Client: My target is a DUF4439 domain-containing protein from Nocardioidaceae: MTPREALQDALAAEHAALWVHGLLGAQTSRTTDPALAGLLDEAYAAHRERRDRLTELLVADGAEPVAALAAYDVPGDLGTAAGIERAALDLERGCAAVWATVVESTVGERRRLAVAVLTETAVRELDFRGTPEMFPGSSSTRTAEGPGQEP

The starting design is a 64-residue minibinder: MYEVEKAMTKMNMLMDIYEVIVIKGKDLSEEDKEELKEDFEERMKDVREELKEAIKEYEKELKQ

This is the structural model for those sequences.
Amino acid sequence: MTPREALQDALAAEHAALWVHGLLGAQTSRTTDPALAGLLDEAYAAHRERRDRLTELLVADGAEPVAALAAYDVPGDLGTAAGIERAALDLERGCAAVWATVVESTVGERRRLAVAVLTETAVRELDFRGTPEMFPGSSSTRTAEGPGQEP
Amino acid sequence: MYEVEKAMTKMNMLMDIYEVIVIKGKDLSEEDKEELKEDFEERMKDVREELKEAIKEYEKELKQ
């Protein structure tokens, strides 16, 4: 995958993330679930920043940034806080998989951005009650060799 | 305790990322390897400071 293709895929994922977090925020009561509402606000702002940064990088490369779709499907029960949290967690894991491809496909500034995004996303998955995956899309446990291997 | 978990989560993710880049980053130039080392060391330094502050804050909570 070329660096440009990886950035376009990430931008497409971030367009979806903005739309979905906007929907999840709208479905979340700020009175009943203020902590969840706050997490969704923070996630929305983070995804907006990522979208803007990806757009800048693609325009600087002479590419036309991929456009957002009009709407996205969000499975699950958005009538409950638990359903909203699960949808947010699944969304963050999907974004992490795409950004892992950016790490693998880029060097320099673009890779540094992707590393920061993956680190931030791991924390956000923790916030939505998940265990961060090393690289999303992998079904393996932590059996990889290298620094920080667990006992 | 949350701040400790957060810092540890960042540390673990950084270690995993570095391992993948080294393993899958075939044909890395010496310049690219040096950039990776510098970036990793800088990020790990920041996370270690974050963990240190998180531990201090947790210890204050225990004294209350």
């Amino acid at each position: 995958m070329t660096p440009r293709e990886a950035l376009q895929d990430a931008l497409a994922a971030e367009h979806a993330a903005l739309w979905v977090h906007g929907l999840l925020g709208a479905q979340t009561s700020r009175t009943t679930d203020p902590a969840l509402a706050g997490l969704l606000d923070e996630a929305y702002a983070a995804h907006r920043e990522r979208r803007d940064r990806l757009t800048e990088l693609l325009v600087a490369d002479g590419a036309e940034p991929v456009a957002a779709l009009a709407a996205y499907d969000v499975p699950g029960d958005l009538g409950t806080a638990a359903g909203i949290e699960r949808a947010a967690l699944d969304l963050e894991r999907g974004c992490a998989a795409v950004w892992a491809t950016v790490v693998e496909s880029t060097v320099g500034e673009r890779r540094r951005l992707a590393v920061a995004v993956l680190t931030e996303t791991a924390v956000r998955e923790l916030d939505f009650r998940g265990t961060p995956e090393m690289f999303p899309g992998s079904s393996s446990t932590r059996t990889a060799e290298g620094p920080g291997q667990e006992p | 305790m949350y701040e400790v978990e957060k810092a540890m989560t960042k540390m673990n993710m950084l270690m995993d990322i570095y391992e993948v880049i080294v393993i899958k980053g075939k044909d890395l130039s010496e310049e690219d390897k040096e950039e990776l080392k510098e970036d990793f060391e800088e990020r790990m330094k920041d996370v270690r400071e974050e963990l240190k502050e998180a531990i201090k804050e947790y210890e204050k909570e225990l004294k209350q």

How does it sit?

Consultant: Its first helix lies along the target's Val115, Leu118, Thr119, Ala122, Val123 and Leu126, a mostly nonpolar stretch. Its second helix meets the target's Arg111 and Arg112. All structures and binding outcomes here are computed, not measured.

Client: How would Glu5Trp+Met13Asp change engagement with the target?

Consultant: It weakens predicted engagement, so the start remains the parent, the design we build on. There, binder Glu5 touches target Leu126, and binder Met13 touches target Ala122. The variant cannot be placed reliably. A charge on nonpolar surface may be costly, but so may the bulky tryptophan.

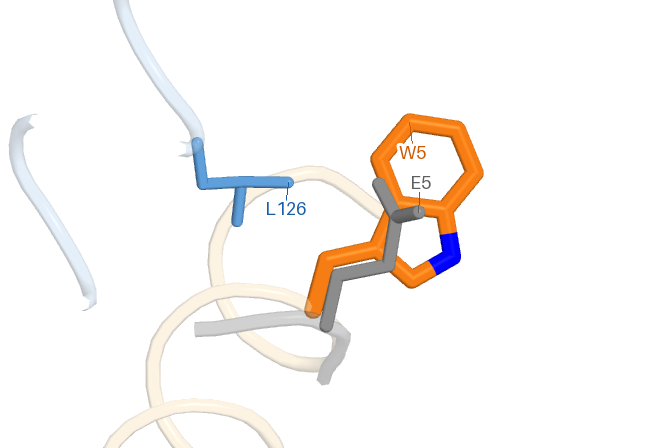
Glu5Trp is overlaid on the parent's pose near target Leu126, with the old side chain gray, the new one orange and target residues blue. The close-ups each come from a single predicted structure, whose polar contacts are dashed; only those that persist from model to model count as bonds in the text.

Client: Explain what Asp27Lys does to binding.

Consultant: It enhances predicted binding and becomes the parent. Neither side chain at this loop position holds a steady target contact, and binder Ile21 loses touch with target Arg111, so the contacts don't explain the gain.

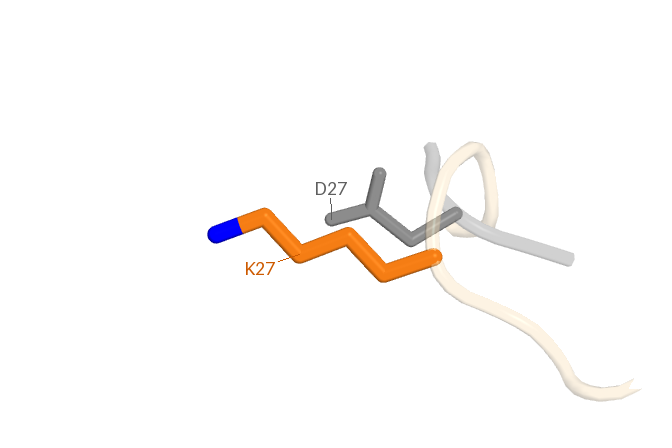
Asp27Lys is shown with no target residue close enough to draw.

Client: Is the effect of Lys6Phe+Asp39Gln on affinity positive, negative or null?

Consultant: Strongly negative in the prediction, so the parent stays. Its Lys6 rests on target Val123 and its Asp39 on target Arg112, whereas the variant has no dependable pose. Removing an acid beside arginine could hurt, though neither mutation is isolated.

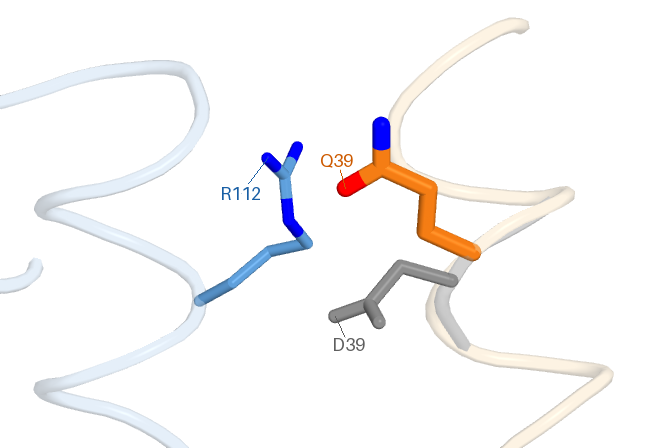
Asp39Gln is overlaid on the parent's pose beside target Arg112.

Client: Is the Ile21Phe variant a stronger or weaker binder than the parent?

Consultant: Stronger, as modelled, and it is carried forward. Isoleucine touches target Val103, while phenylalanine also reaches Ala100 and Glu104, suggesting that the ring fills this patch better. Contacts shift elsewhere too: binder Met13 and Leu14 replace Lys10 against target Thr119, and binder Leu28 meets target Glu104.

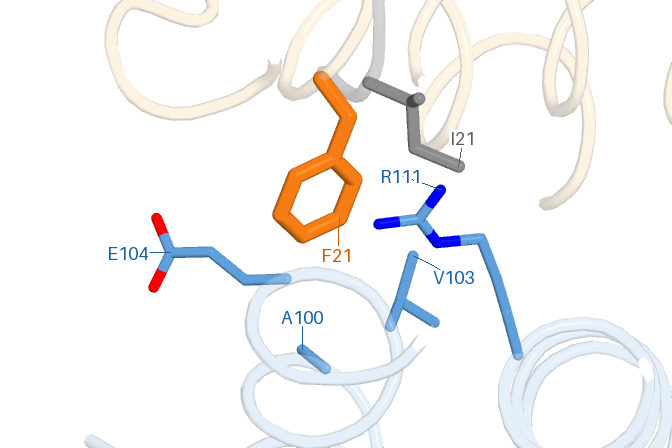
Ile21Phe is shown with target Ala100, Val103, Glu104 and Arg111.

Client: Briefly, what's the effect of Asp16Glu+Arg43Leu on binding?

Consultant: Very negative, by prediction, and the pair is dropped. Binder position 16 has no steady contact either way. Binder Arg43 hydrogen-bonds to the backbone of target Arg112 and lies against Val115 and Ala116; leucine keeps only Val115. Binder Asp32 and Glu35 also lose salt bridges to target Arg111. These polar losses plausibly matter, but either mutation could contribute.

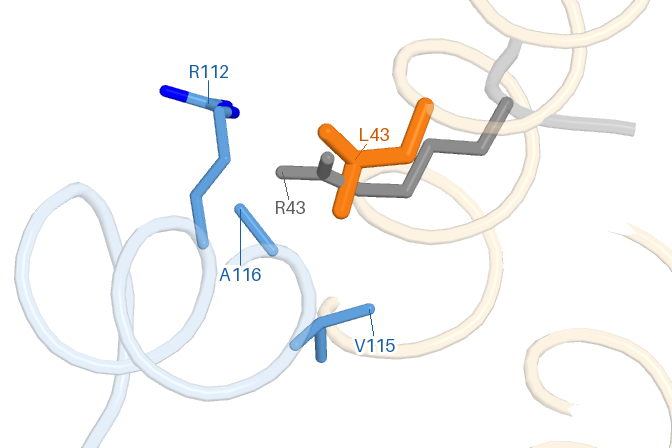
Arg43Leu is shown with target Arg112, Val115 and Ala116.

Client: Does Ile17Leu sacrifice, preserve or improve binding strength?

Consultant: It sacrifices a great deal of predicted strength, so isoleucine stays. Binder Ile17 sits against target Leu118, and the variant finds no convincing placement. Since these side chains differ only in branching, the site probably depends on shape as well as hydrophobicity.

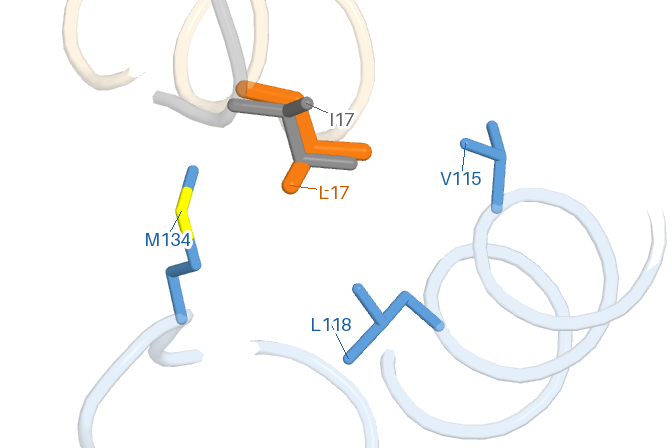
Ile17Leu is shown with target Val115, Leu118 and Met134.

Client: How would Glu5Leu+Arg48Gly change engagement?

Consultant: It strengthens modelled engagement, and both mutations join the parent. Binder Glu5 only grazes target Leu126, whereas leucine settles against it. Binder position 48 has no lasting contact before or after. The nonpolar pairing is a plausible reason, but the credit belongs to the mutations jointly.

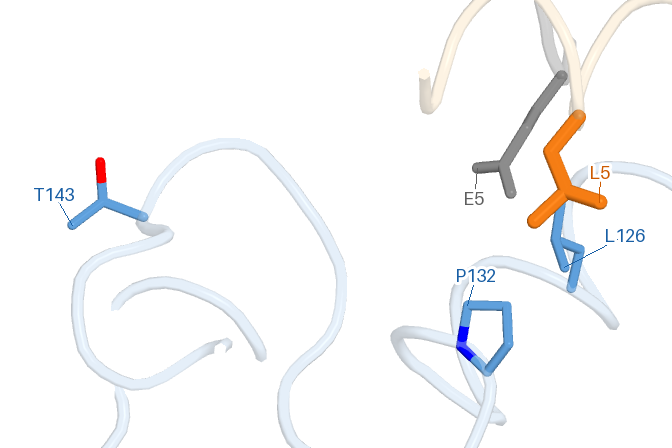
Glu5Leu is shown with target Leu126, Pro132 and Thr143.

Client: Explain what Thr9Met does to binding.

Consultant: It severely impairs predicted binding and is set aside. Binder Thr9 fits against target Ala122 and Val123; methionine leaves them for Leu126 and Pro132. The longer chain may not fit where the helices approach closely.

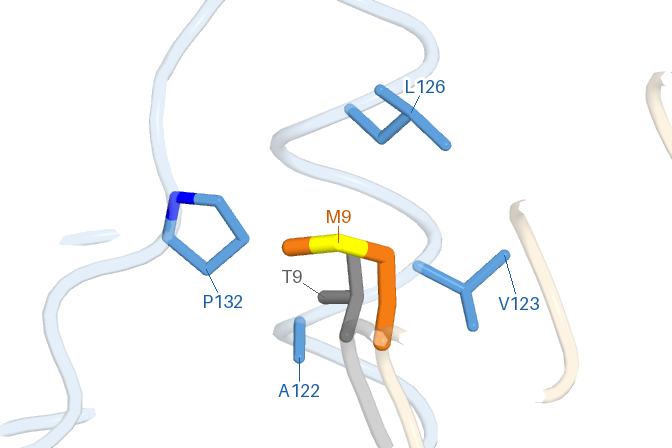
Thr9Met is shown with target Ala122, Val123, Leu126 and Pro132.

Client: Is the effect of Lys6Glu on affinity positive, negative or null?

Consultant: Negative, as computed, so lysine stays. Both side chains lean on target Val123, leaving the result unexplained by contacts. An acid might be less welcome with target Asp127 a helical turn away.

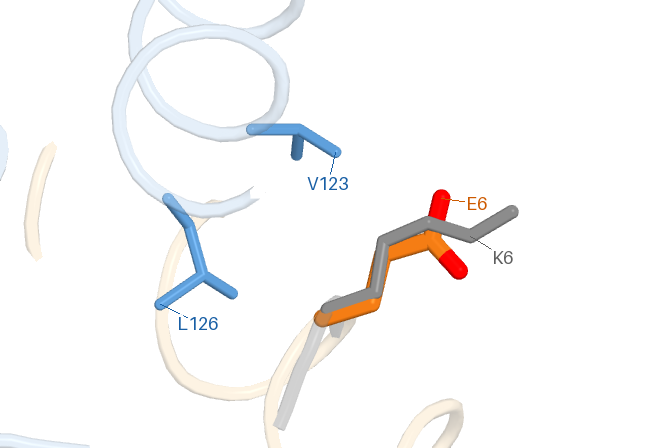
Lys6Glu is shown near target Val123 and Leu126, with the parent overlaid on the variant's pose.

Client: Is the Asp32Arg variant stronger or weaker than the parent?

Consultant: It is predicted to be much weaker and isn't kept. Binder Asp32 forms a salt bridge with target Arg111, which the variant trades for a backbone hydrogen bond. Binder Glu42 also loses its bridge to target Arg112. Positive charge probably suits this arginine-bearing patch poorly.

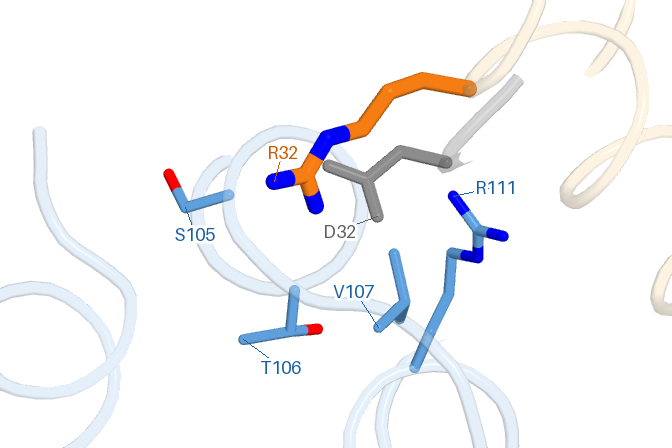
Asp32Arg is shown with target Ser105, Thr106, Val107 and Arg111.

Client: Briefly, what's the effect of Lys10Leu+Arg43Leu on binding?

Consultant: Sharply negative in the prediction, so the parent stands. Its Lys10 touches target Val123 and its Arg43 bonds to the backbone of target Arg112, while the variant's placement is uncertain. Both variants containing Arg43Leu fare far worse, which casts suspicion on that mutation without isolating it.

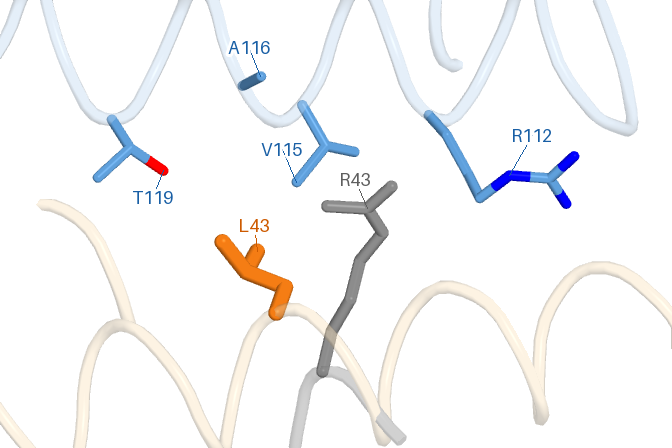
Arg43Leu is shown with target Arg112, Val115, Ala116 and Thr119.

Client: Does Tyr2Lys sacrifice, preserve or improve binding strength?

Consultant: It sacrifices predicted strength, so tyrosine stays. Binder Tyr2 hydrogen-bonds to target Asp127, which lysine only brushes, and binder Glu42 loses its salt bridge to target Arg112. An opposite charge apparently cannot replace a well-placed hydrogen bond here.

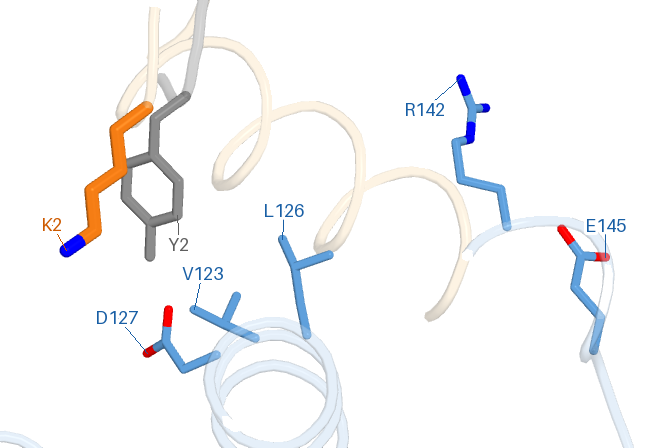
Tyr2Lys is shown with target Val123, Leu126, Asp127, Arg142 and Glu145.

Client: How would Phe40Leu change engagement?

Consultant: It strengthens expected engagement and gives the new parent. Binder Phe40 has no steady target contact, and leucine just skims target Val115. Binder Leu28 gains contact with target Arg111, while binder Asp39 and Glu42 lose salt bridges to target Arg112. The smaller residue may let the helices settle differently, but the contacts offer no clear explanation.

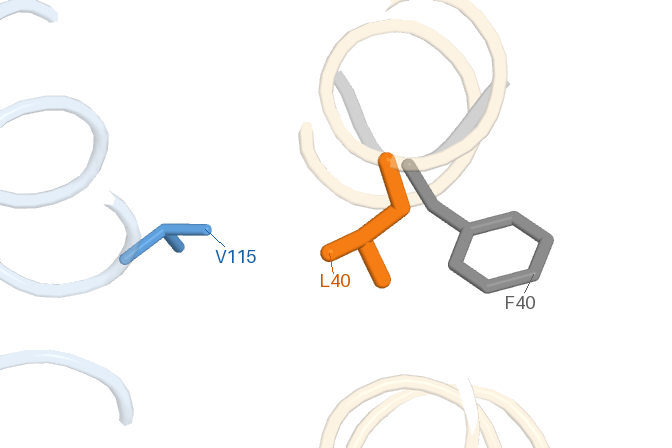
Phe40Leu is shown with target Val115.

Client: Explain what Val20Ala does to binding.

Consultant: It leaves predicted binding about unchanged, and the parent keeps valine. Binder Val20 touches target Phe135 and alanine gives that up, so this contact seems to contribute little.

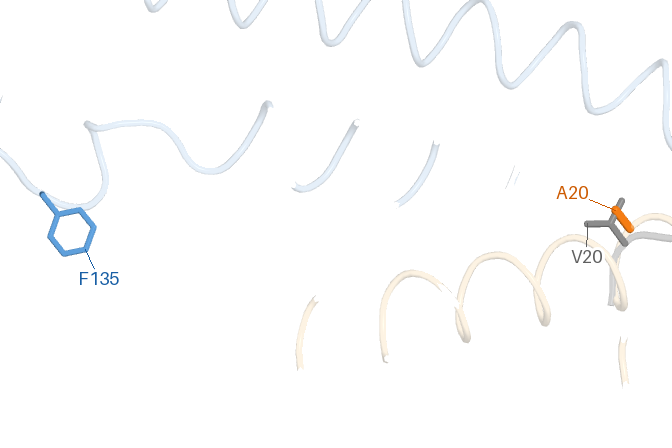
Val20Ala is shown with target Phe135.

Client: Is the effect of Glu35Asp on affinity positive, negative or null?

Consultant: Roughly null, as modelled, so glutamate stays. The salt bridge moves from target Arg112 to Arg111, while binder Leu28 and Asp32 lose packing against that arginine. With neighboring arginines available, either acid can apparently find a partner.

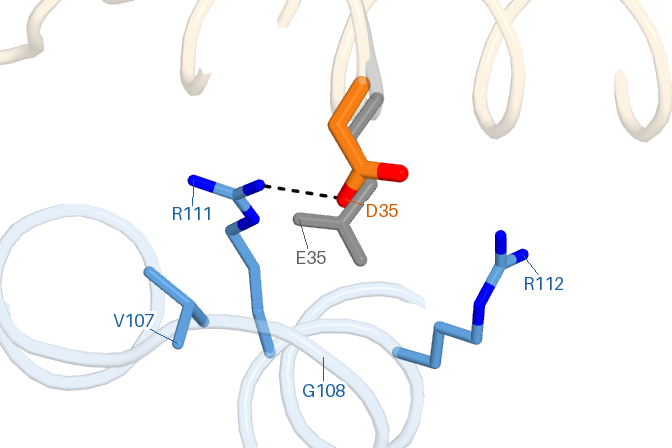
Glu35Asp is shown with target Val107, Gly108, Arg111 and Arg112.

Client: Is the Phe21Tyr variant stronger or weaker than the parent?

Consultant: Weaker, by prediction, so phenylalanine stays. Tyrosine still touches target Val103 and Glu104 and hydrogen-bonds to the Ala100 backbone, but loses Phe135. Binder Asp32 also loses its salt bridge to target Arg111. Accommodating the hydroxyl may cost more than its bond returns.

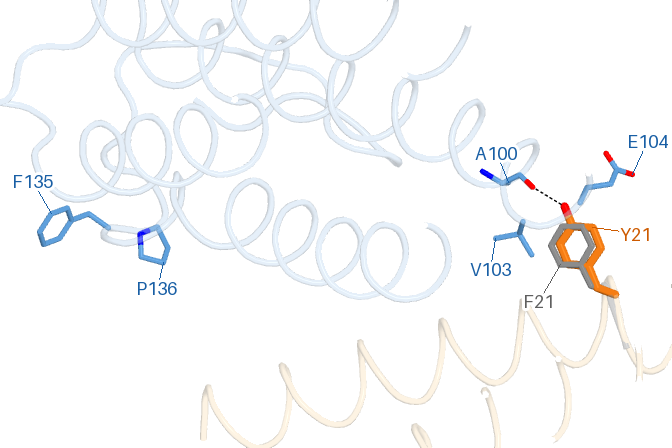
Phe21Tyr is shown with target Ala100, Val103, Glu104, Phe135 and Pro136.

Client: Which design is best overall?

Consultant: The one carrying Glu5Leu+Ile21Phe+Asp27Lys+Phe40Leu+Arg48Gly: MYEVLKAMTKMNMLMDIYEVFVIKGKKLSEEDKEELKEDLEERMKDVGEELKEAIKEYEKELKQ

It is predicted to bind far better than the start, with a confidently modelled interface. Here binder Lys27 forms a salt bridge with target Glu104, a possible reason for its earlier benefit. Binder Leu5 no longer shows steady contact, so its role is less certain.

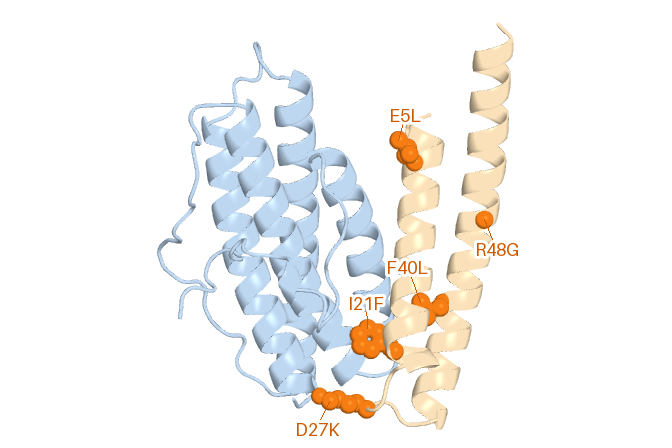
The final complex is shown with the target pale blue, the binder pale orange and side chains that differ from the start as orange spheres.

Client: What does this target want from a binder?

Consultant: The predictions favor a closely fitted, largely nonpolar first helix. That means compact Thr9 against target Ala122 and Val123, Met13 and beta-branched Ile17 against target Leu118 and Phe135, and Phe21 over target Ala100, Val103 and Glu104. Around that core, they favor binder Tyr2 bonding to target Asp127, lysine at binder position 27, and acids at binder positions 32 and 35 facing target Arg111 and Arg112. Leucine is preferred to phenylalanine at binder position 40, and binder Arg43 is probably worth keeping for its bond to the target backbone.

On the binder, position 20 tolerates alanine and position 35 either acid. The predictions argue against long methionine at 9, altered branching at 17, a ring hydroxyl at 21, lysine at 2, and charge reversal at 6 or 32.